Substitutions in a nanobody modelled against a Polaribacter integrase

The target was a site-specific integrase from Polaribacter, or possibly one domain of it.

Target sequence: MEKLTTLFLEERIHRKSSKILIKFNFNKKLLAFIRSIKGMYWSATLTAWYIEKSPENLELIYSSFKGLAIINNDKLNNNTKQQRNFNEGQKQLLNGYFKYLKGKRYSESTIKTYTFFVADFIDFHATKELVALTNRSVEEFLEVVFIKRNYSVSSQRQFISALKIFINYCPETNINDLVLERPKKSRKLPSVLSQE

Starting nanobody (VHH): QVQLVETGGGLVQAGGSLRLSCAASGSISSIMMMGWFRQAPGKEREFVATIYWNGGSAYYADSVKGRFTISRDNGKNMVYLQMHSLKPEDTAIYYCAAILPTSSSTDEEADYWGQGTQVTVSS

Modelled complex:
Amino acid sequence: MEKLTTLFLEERIHRKSSKILIKFNFNKKLLAFIRSIKGMYWSATLTAWYIEKSPENLELIYSSFKGLAIINNDKLNNNTKQQRNFNEGQKQLLNGYFKYLKGKRYSESTIKTYTFFVADFIDFHATKELVALTNRSVEEFLEVVFIKRNYSVSSQRQFISALKIFINYCPETNINDLVLERPKKSRKLPSVLSQE
Amino acid sequence: QVQLVETGGGLVQAGGSLRLSCAASGSISSIMMMGWFRQAPGKEREFVATIYWNGGSAYYADSVKGRFTISRDNGKNMVYLQMHSLKPEDTAIYYCAAILPTSSSTDEEADYWGQGTQVTVSS
């Protein structure tokens, strides 16, 4: 009986963006797997493997190492599971949102990113009914999840954009679109407004 | 190319201590991890300890935790295995190993190996 090796995940700013860092004790099979992952690089300076932090790459890590390693994500500030436990109503809501984005002809990358962020938001408030979601619910999610996870300003702007589309798709919430703010737009004027 | 040379093996009584040394030379800036493996007669080579080359954490096999300590001196390109409370079942050839981020080896646990040093623990 072999004990599973632990993968230690950590978020770090490296080369001007958030990365997921991965460290593990010697394991031949994990080495072969991590060497094969597209976009995964070794950094001697960080003494870690790293990949861009994104909803896609986080899911890739969890699915790739399922059954091969124990994931320790304490330093990733990931209080929500990488495998979310949605009920059937929540699954239908998120699938509908996904299809709504496809109908609007967003890119595949945008659809995946927006759906991931909205899924995180729904999971964070998993015990609340949709009518109980307010602008305070959005602020609380940003304060707890984005700040603690050190998500980039770009990621926070993407979440706000995704949420604005979500409340159009799902008007049962009490989230007011007009008071949603993107962080720190004052450095340069944004080229695109998300309400289009 | 990395070259690894082990020293410090020998005969010791049960309960005793030994310190193994491994000198690394060549293209050492490419090393991700250094480690120690051992092979007893008639058994497969087994993992003992690893350490990340640049300031990393050390990791140990369950059978040696609390008794063995791996350390490094990157100024001298050395890795050490300090062994305490030695038992007869620790008798083996001990190999220093280097692991790189990318590898041309197909099925080896490590990319470079030393020639090994014998440790014999008498009861």

The target site comprised helical residues Lys28, Leu31, Ala32 and Arg35, strand residues Trp42, Thr47 and Trp49, and loop residues Phe24, Asn25, Phe26 and Ala44. Numbering is sequential along each chain rather than by an antibody scheme, and all substitutions were in the binder. Every structure and binding outcome was a prediction from a modelled interface, not a measurement. The starting nanobody served as the first lead.

Design 1. The Tyr52→Asn/Glu109→Asp variant was predicted to bind about as well as the current lead, which was kept. In CDR2, Tyr52 had hydrogen-bonded to the target's Phe24 backbone and rested against Trp42 and Thr47, whereas the smaller Asn only grazed Thr47. In CDR3, residue 109 moved from target Phe26 to Lys28. The tyrosine's contacts thus appeared dispensable, unless Asp109 compensated.

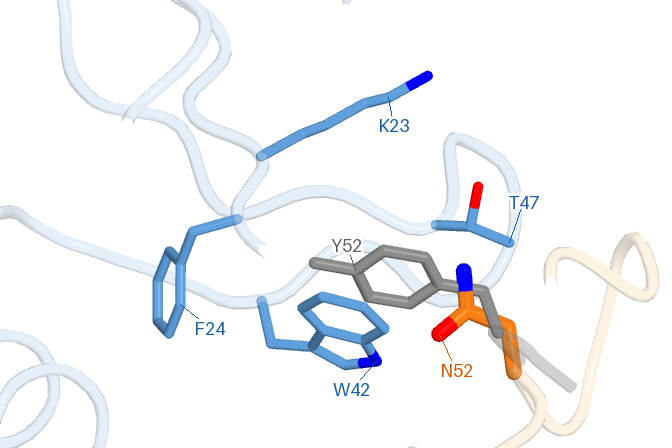
Tyr52→Asn near target Phe24, Trp42 and Thr47, with the old side chain gray, the new one orange and target residues blue. Only one of the repeated predictions is pictured each time, with dashes for its possible hydrogen bonds; the description keeps to bonds found in a majority of the models.

Design 2. Grafting Tyr59→Asp/Thr106→Ser onto the current lead improved its predicted grip, and both substitutions were carried forward. CDR2 residue 59 lay against target Asn25 before and after, while CDR3 residue 106 had no stable contact in either form. The contacts did not explain the gain.

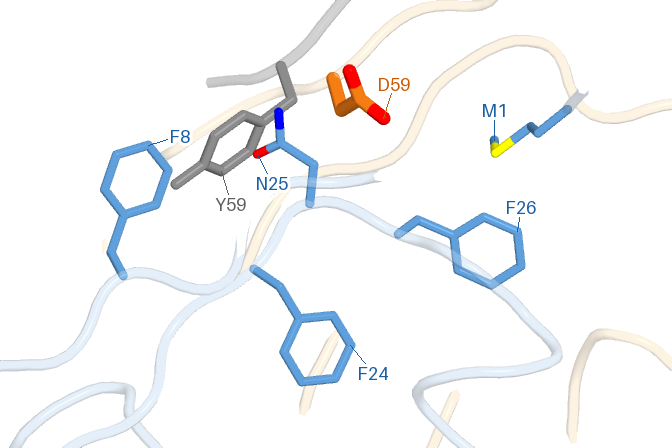
Tyr59→Asp near target Phe24, Asn25 and Phe26.

Design 3. With Asn54→Tyr/Gly55→Leu/Glu108→Asp, the binder was predicted to hold the target far less firmly, and no reliable complex emerged. In the lead, Asn54 hydrogen-bonded to the target's Ala44 backbone, Gly55 brushed Thr47 and Glu108 brushed Lys28. Two bulky replacements may have crowded this CDR2 turn, although the shortened CDR3 acid could also have contributed.

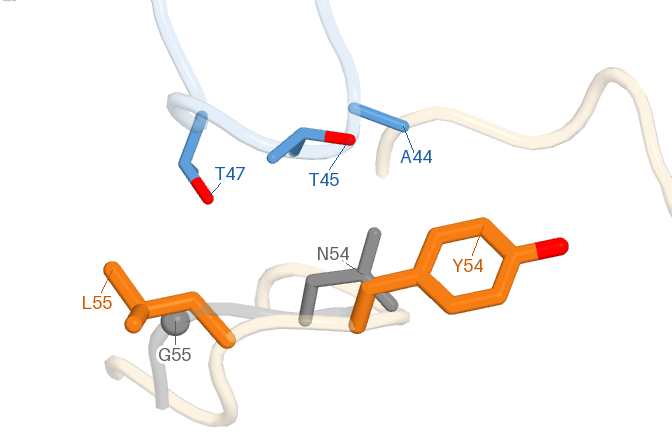
Asn54→Tyr and Gly55→Leu near target Ala44, Thr45 and Thr47.

Design 4. Predicted affinity after Tyr52→Leu/Ser104→Gly/Asp111→Tyr stood above that of the current lead, and this variant replaced it. Leu52 gave up the hydrogen bond to target Phe24 but kept a nonpolar contact with Trp42. In CDR3, Gly104 came just within reach of target Arg35, and Tyr111 exchanged a salt bridge to Arg35 for light contact with Phe26 and Lys28.

Elsewhere, Asp59 settled against target Phe26 and hydrogen-bonded to its backbone, and Thr102 took over from Pro101 in forming a backbone hydrogen bond to target Arg35. Asp107 lost its backbone bond to target Lys28, and Glu109 left Phe26. The gain may have reflected this broad rearrangement and could not be assigned to any one substitution.

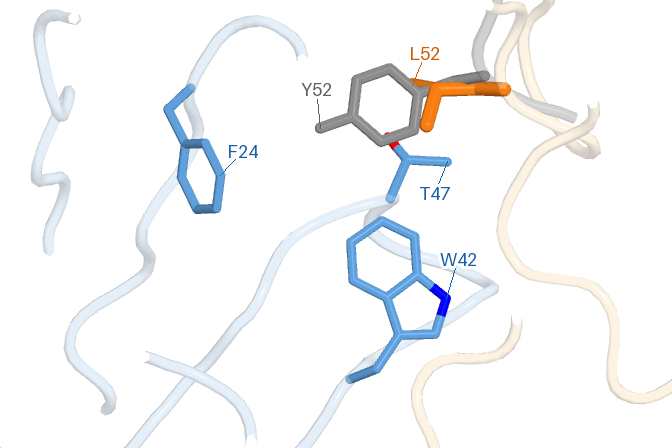
Tyr52→Leu near target Phe24, Trp42 and Thr47.

Design 5. Swapping in Asn54→Gly/Asp59→Tyr left a weaker predicted binder, which was discarded. Gly54 lacked the side chain that had bonded to the target's Ala44 backbone and merely skimmed Thr47. Tyr59 remained against target Asn25 but lost both the packing and the hydrogen bond with Phe26. Either lost polar anchor could have accounted for the decline.

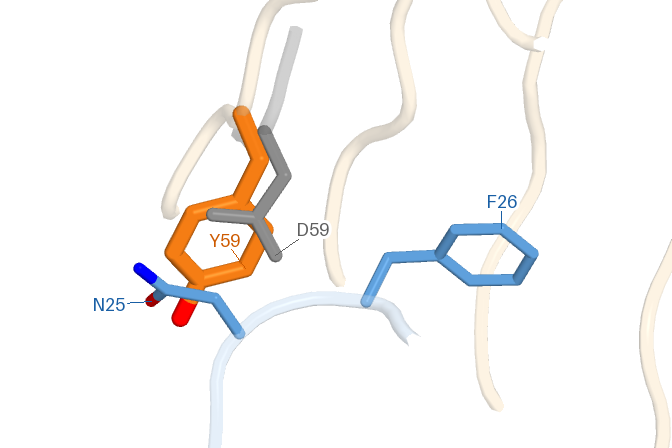
Asp59→Tyr near target Asn25 and Phe26.

Design 6. Thr50→Glu/Tyr111→Leu pushed predicted binding sharply downward, and the variant could not be placed with confidence. Thr50, in CDR2, had sat against target Phe26, alongside the binder's Phe37, Phe47 and Ile99. A carboxylate would probably be costly in such nonpolar surroundings. Tyr111 had touched target Phe26 and Lys28 only lightly, but its part could not be separated.

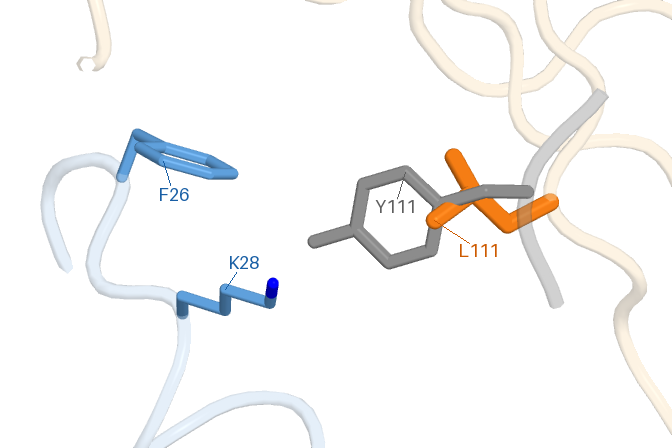
Tyr111→Leu, overlaid on the lead's pose, near target Phe26 and Lys28.

Design 7. The Leu52→Pro/Ser103→Gly/Asp107→Asn variant was predicted to bind far worse, with no dependable binding mode. In the lead, Leu52 met target Trp42, Ser103 grazed Arg35, and Asp107 lay against Ala32 while forming salt bridges to Lys28 and Arg35. Asn removed the charge those bridges required, proline may have distorted CDR2, and glycine may have slackened CDR3.

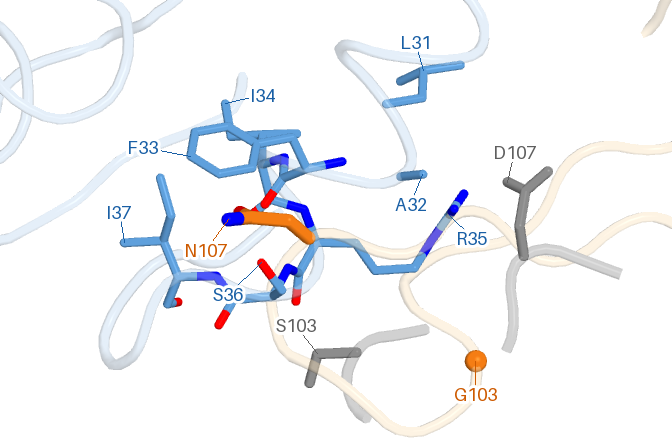
Asp107→Asn and Ser103→Gly, overlaid on the lead's pose, near target Leu31, Ala32, Arg35 and Ser36.

Design 8. Introducing Glu109→Asp alone strengthened the predicted grip, and the variant became the current lead. Neither acid made a stable target contact. However, the backbone hydrogen bond to target Arg35 passed from Thr102 back to Pro101, and Tyr111 now leaned fully on target Lys28. The shorter side chain probably acted indirectly, through the shape of CDR3.

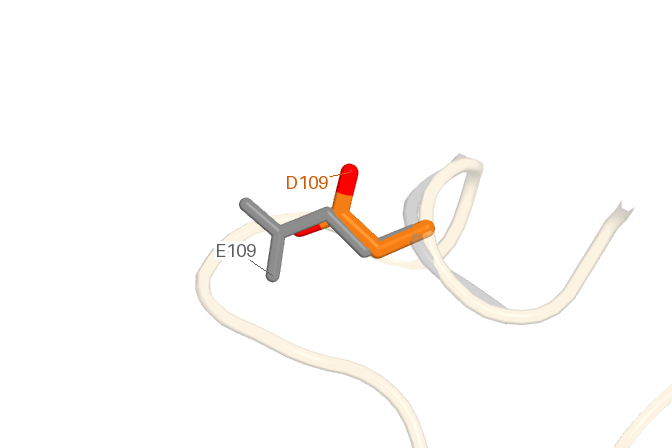
Glu109→Asp, with no target residue close enough to be drawn.

Design 9. With Asp107→Ile, the modelled binder held the target much less firmly. Ile kept the contact with target Ala32 and added one with Arg35, but Leu100 lost its backbone hydrogen bond to Arg35 and Tyr111 parted from Lys28. A branched, nonpolar residue apparently suited this basic helix poorly and unsettled the surrounding loop.

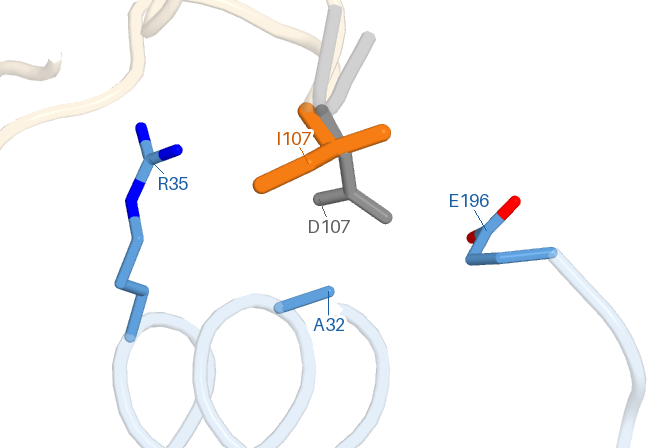
Asp107→Ile near target Ala32, Arg35 and Glu196.

Design 10. Predicted affinity after Asp59→Phe fell far below that of the current lead. The ring lay against target Asn25 and Phe26 but could not reproduce the aspartate's hydrogen bond to the Phe26 backbone. Aromatic contact seemed a poor replacement for that bond.

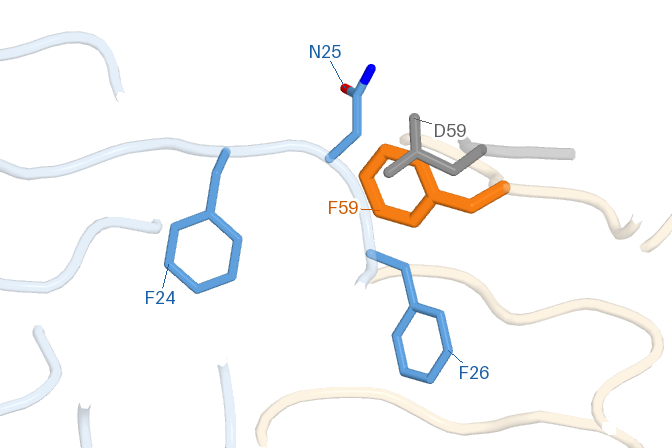
Asp59→Phe near target Phe24, Asn25 and Phe26.

Design 11. Swapping in Asp59→Pro gave a much weaker predicted binder. Proline stayed beside target Asn25, but the hydrogen bond to Phe26 disappeared. Its ring offers no polar group and may also have strained the binder's backbone.

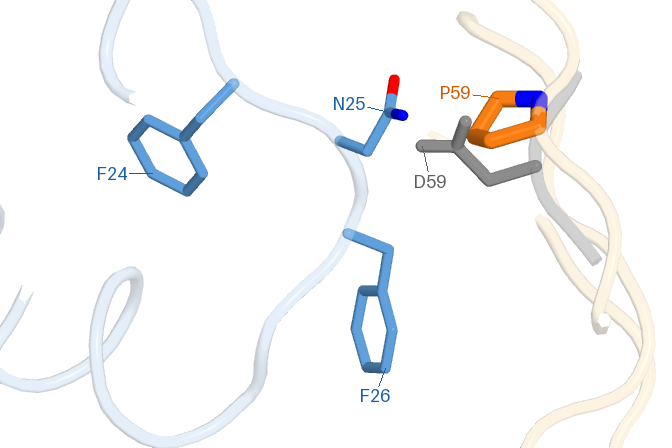
Asp59→Pro near target Phe24, Asn25 and Phe26.

Design 12. Asp59→Tyr/Thr102→Gly drove predicted binding steeply downward and left the complex too uncertain to interpret. Tyr replaced the carboxylate that bonded to target Phe26, as in design 5. Thr102 had made only glancing contact with target Arg35, although glycine there may have loosened the adjacent CDR3 backbone.

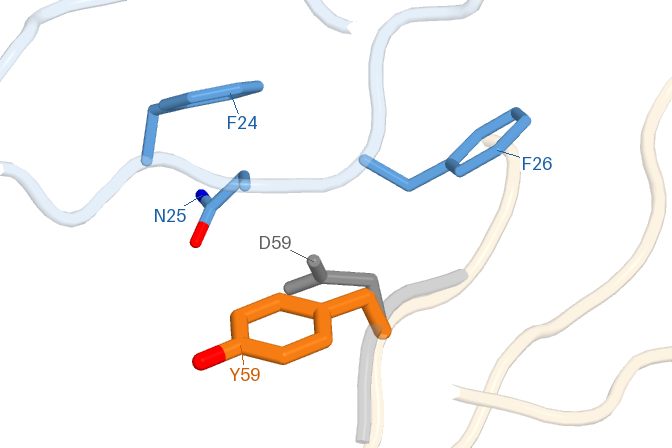
Asp59→Tyr, overlaid on the lead's pose, near target Phe24, Asn25 and Phe26.

Design 13. The Met32→Leu/Glu108→Asp/Tyr111→Asp variant was expected to bind far worse and yielded no trustworthy complex. In CDR1, Met32 had nestled against target Leu31, Trp42 and Trp49, where branched Leu might fit less well. Glu108 had formed a salt bridge with target Lys28, and Tyr111 had rested against the same lysine. Shortening both may have put it out of reach, but the effects were not separable.

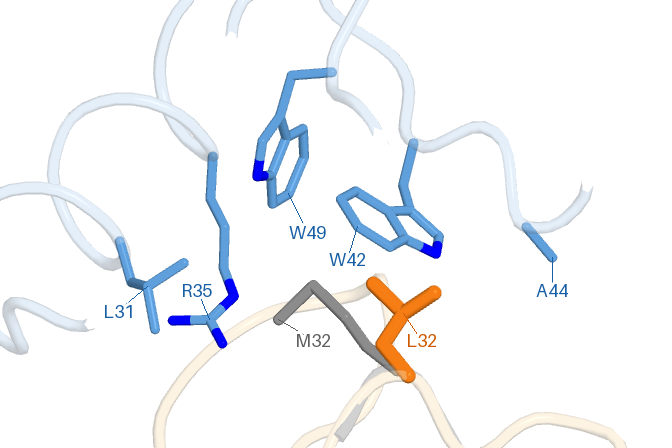
Met32→Leu, overlaid on the lead's pose, near target Leu31, Trp42 and Trp49.

Design 14. Placing Asp59→Met in the current lead greatly loosened its predicted grip. Met preserved the contact with target Asn25 but not the hydrogen bond to Phe26. Since a flexible chain fared as poorly as Phe and Pro, the missing carboxylate was a likelier cause than shape alone.

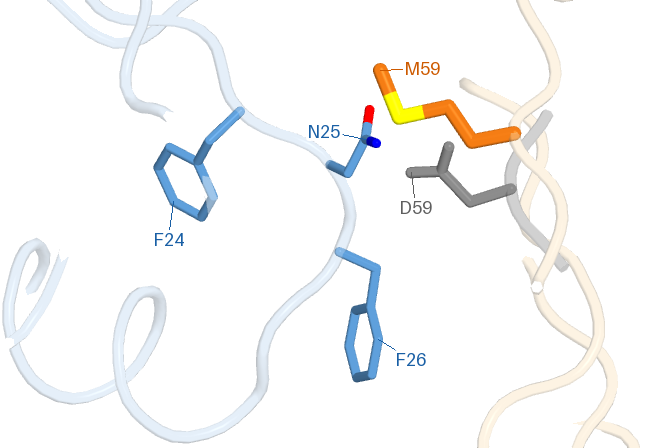
Asp59→Met near target Phe24, Asn25 and Phe26.

Design 15. With Leu100→Phe, the binder was predicted to hold the target about as firmly, and the current lead was retained. Both residues hydrogen-bonded to target Arg35 through their CDR3 backbone, which probably explained why the larger side chain mattered little.

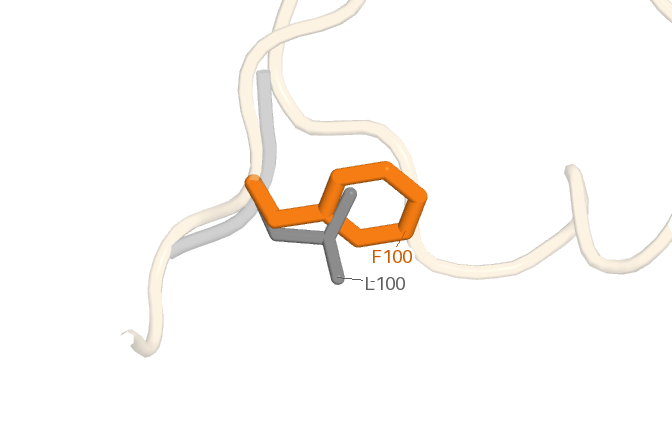
Leu100→Phe, with no target residue close enough to be drawn.

Design 16. Computed affinity after Asn54→Asp/Asp59→Tyr/Asp107→Asn stood far below that of the current lead, with no well-defined complex. The original residues had bonded to the target's Ala44 backbone, bonded to its Phe26 backbone and rested on Ala32, respectively. Removing the acids at 59 and 107 had each been costly before, so Asp54 could not be singled out.

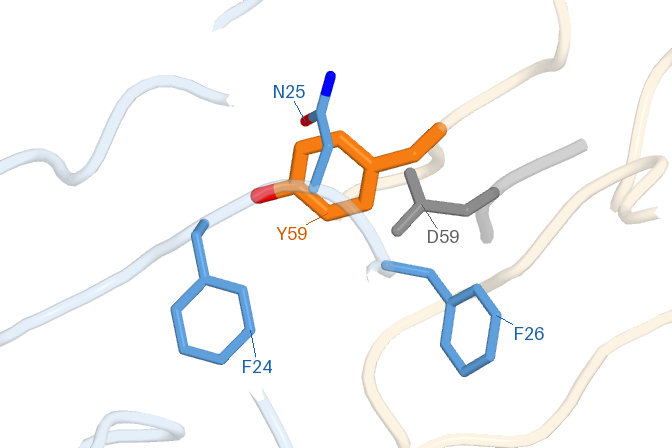
Asp59→Tyr near target Phe24, Asn25 and Phe26.

Design 17. Swapping in Asn54→Asp/Ile99→Asn left a far weaker predicted binder whose placement was unresolved. Unlike Asn, charged Asp cannot donate a side-chain hydrogen bond, which may have broken the link to the target's Ala44 backbone. In CDR3, Asn99 put a polar amide where Ile had lain against target Phe26. Either change could have been responsible.

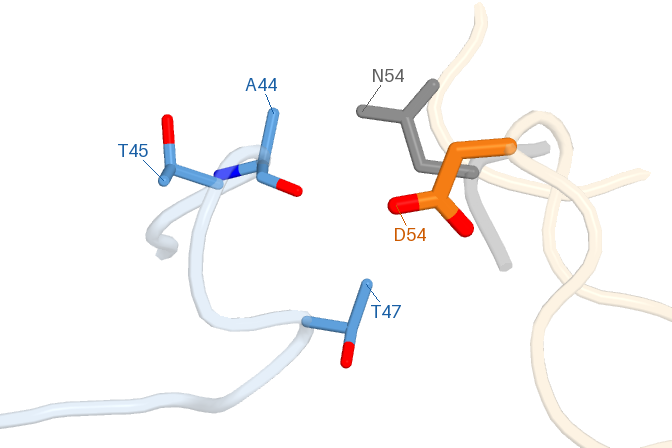
Asn54→Asp, overlaid on the lead's pose, near target Ala44, Thr45 and Thr47.

The best variant overall was design 8, carrying Tyr52→Leu/Tyr59→Asp/Ser104→Gly/Thr106→Ser/Glu109→Asp/Asp111→Tyr. It was predicted to bind far better than the starting nanobody, with moderate confidence in its interface.

Final sequence: QVQLVETGGGLVQAGGSLRLSCAASGSISSIMMMGWFRQAPGKEREFVATILWNGGSADYADSVKGRFTISRDNGKNMVYLQMHSLKPEDTAIYYCAAILPTSGSSDEDAYYWGQGTQVTVSS

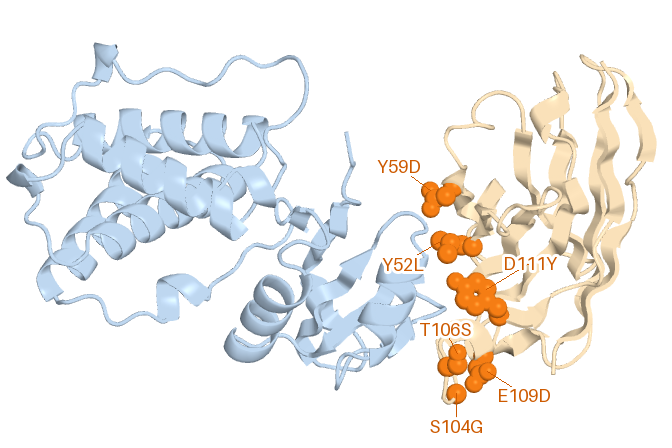
The whole final complex, with the target pale blue, the binder pale orange and side chains differing from the start shown as orange spheres.

The predictions favored largely nonpolar cover for the target's aromatic residues. The binder's Met33, Phe37, Phe47, Thr50 and Ile99 surrounded target Phe26, while its Met32, Leu52 and Pro101 met target Trp42. Short polar side chains anchored the binder to the target backbone, Asp59 at Phe26 and Asn54 at Ala44. Against the basic target helix, the models favored Asp107 by Ala32, Glu108 and Tyr111 by Lys28, and backbone hydrogen bonds from residues 100 and 101 to Arg35. Position 100 accepted Leu or Phe, and Asp outperformed Glu at 109 without direct contact.

The predictions argued most clearly against nonpolar replacements for Asp59 and Asp107, which were tested singly. On weaker evidence from combined substitutions, they also disfavored a charge at 50, a polar residue at 99, proline at 52 and changes to the CDR2 turn at 54 and 55.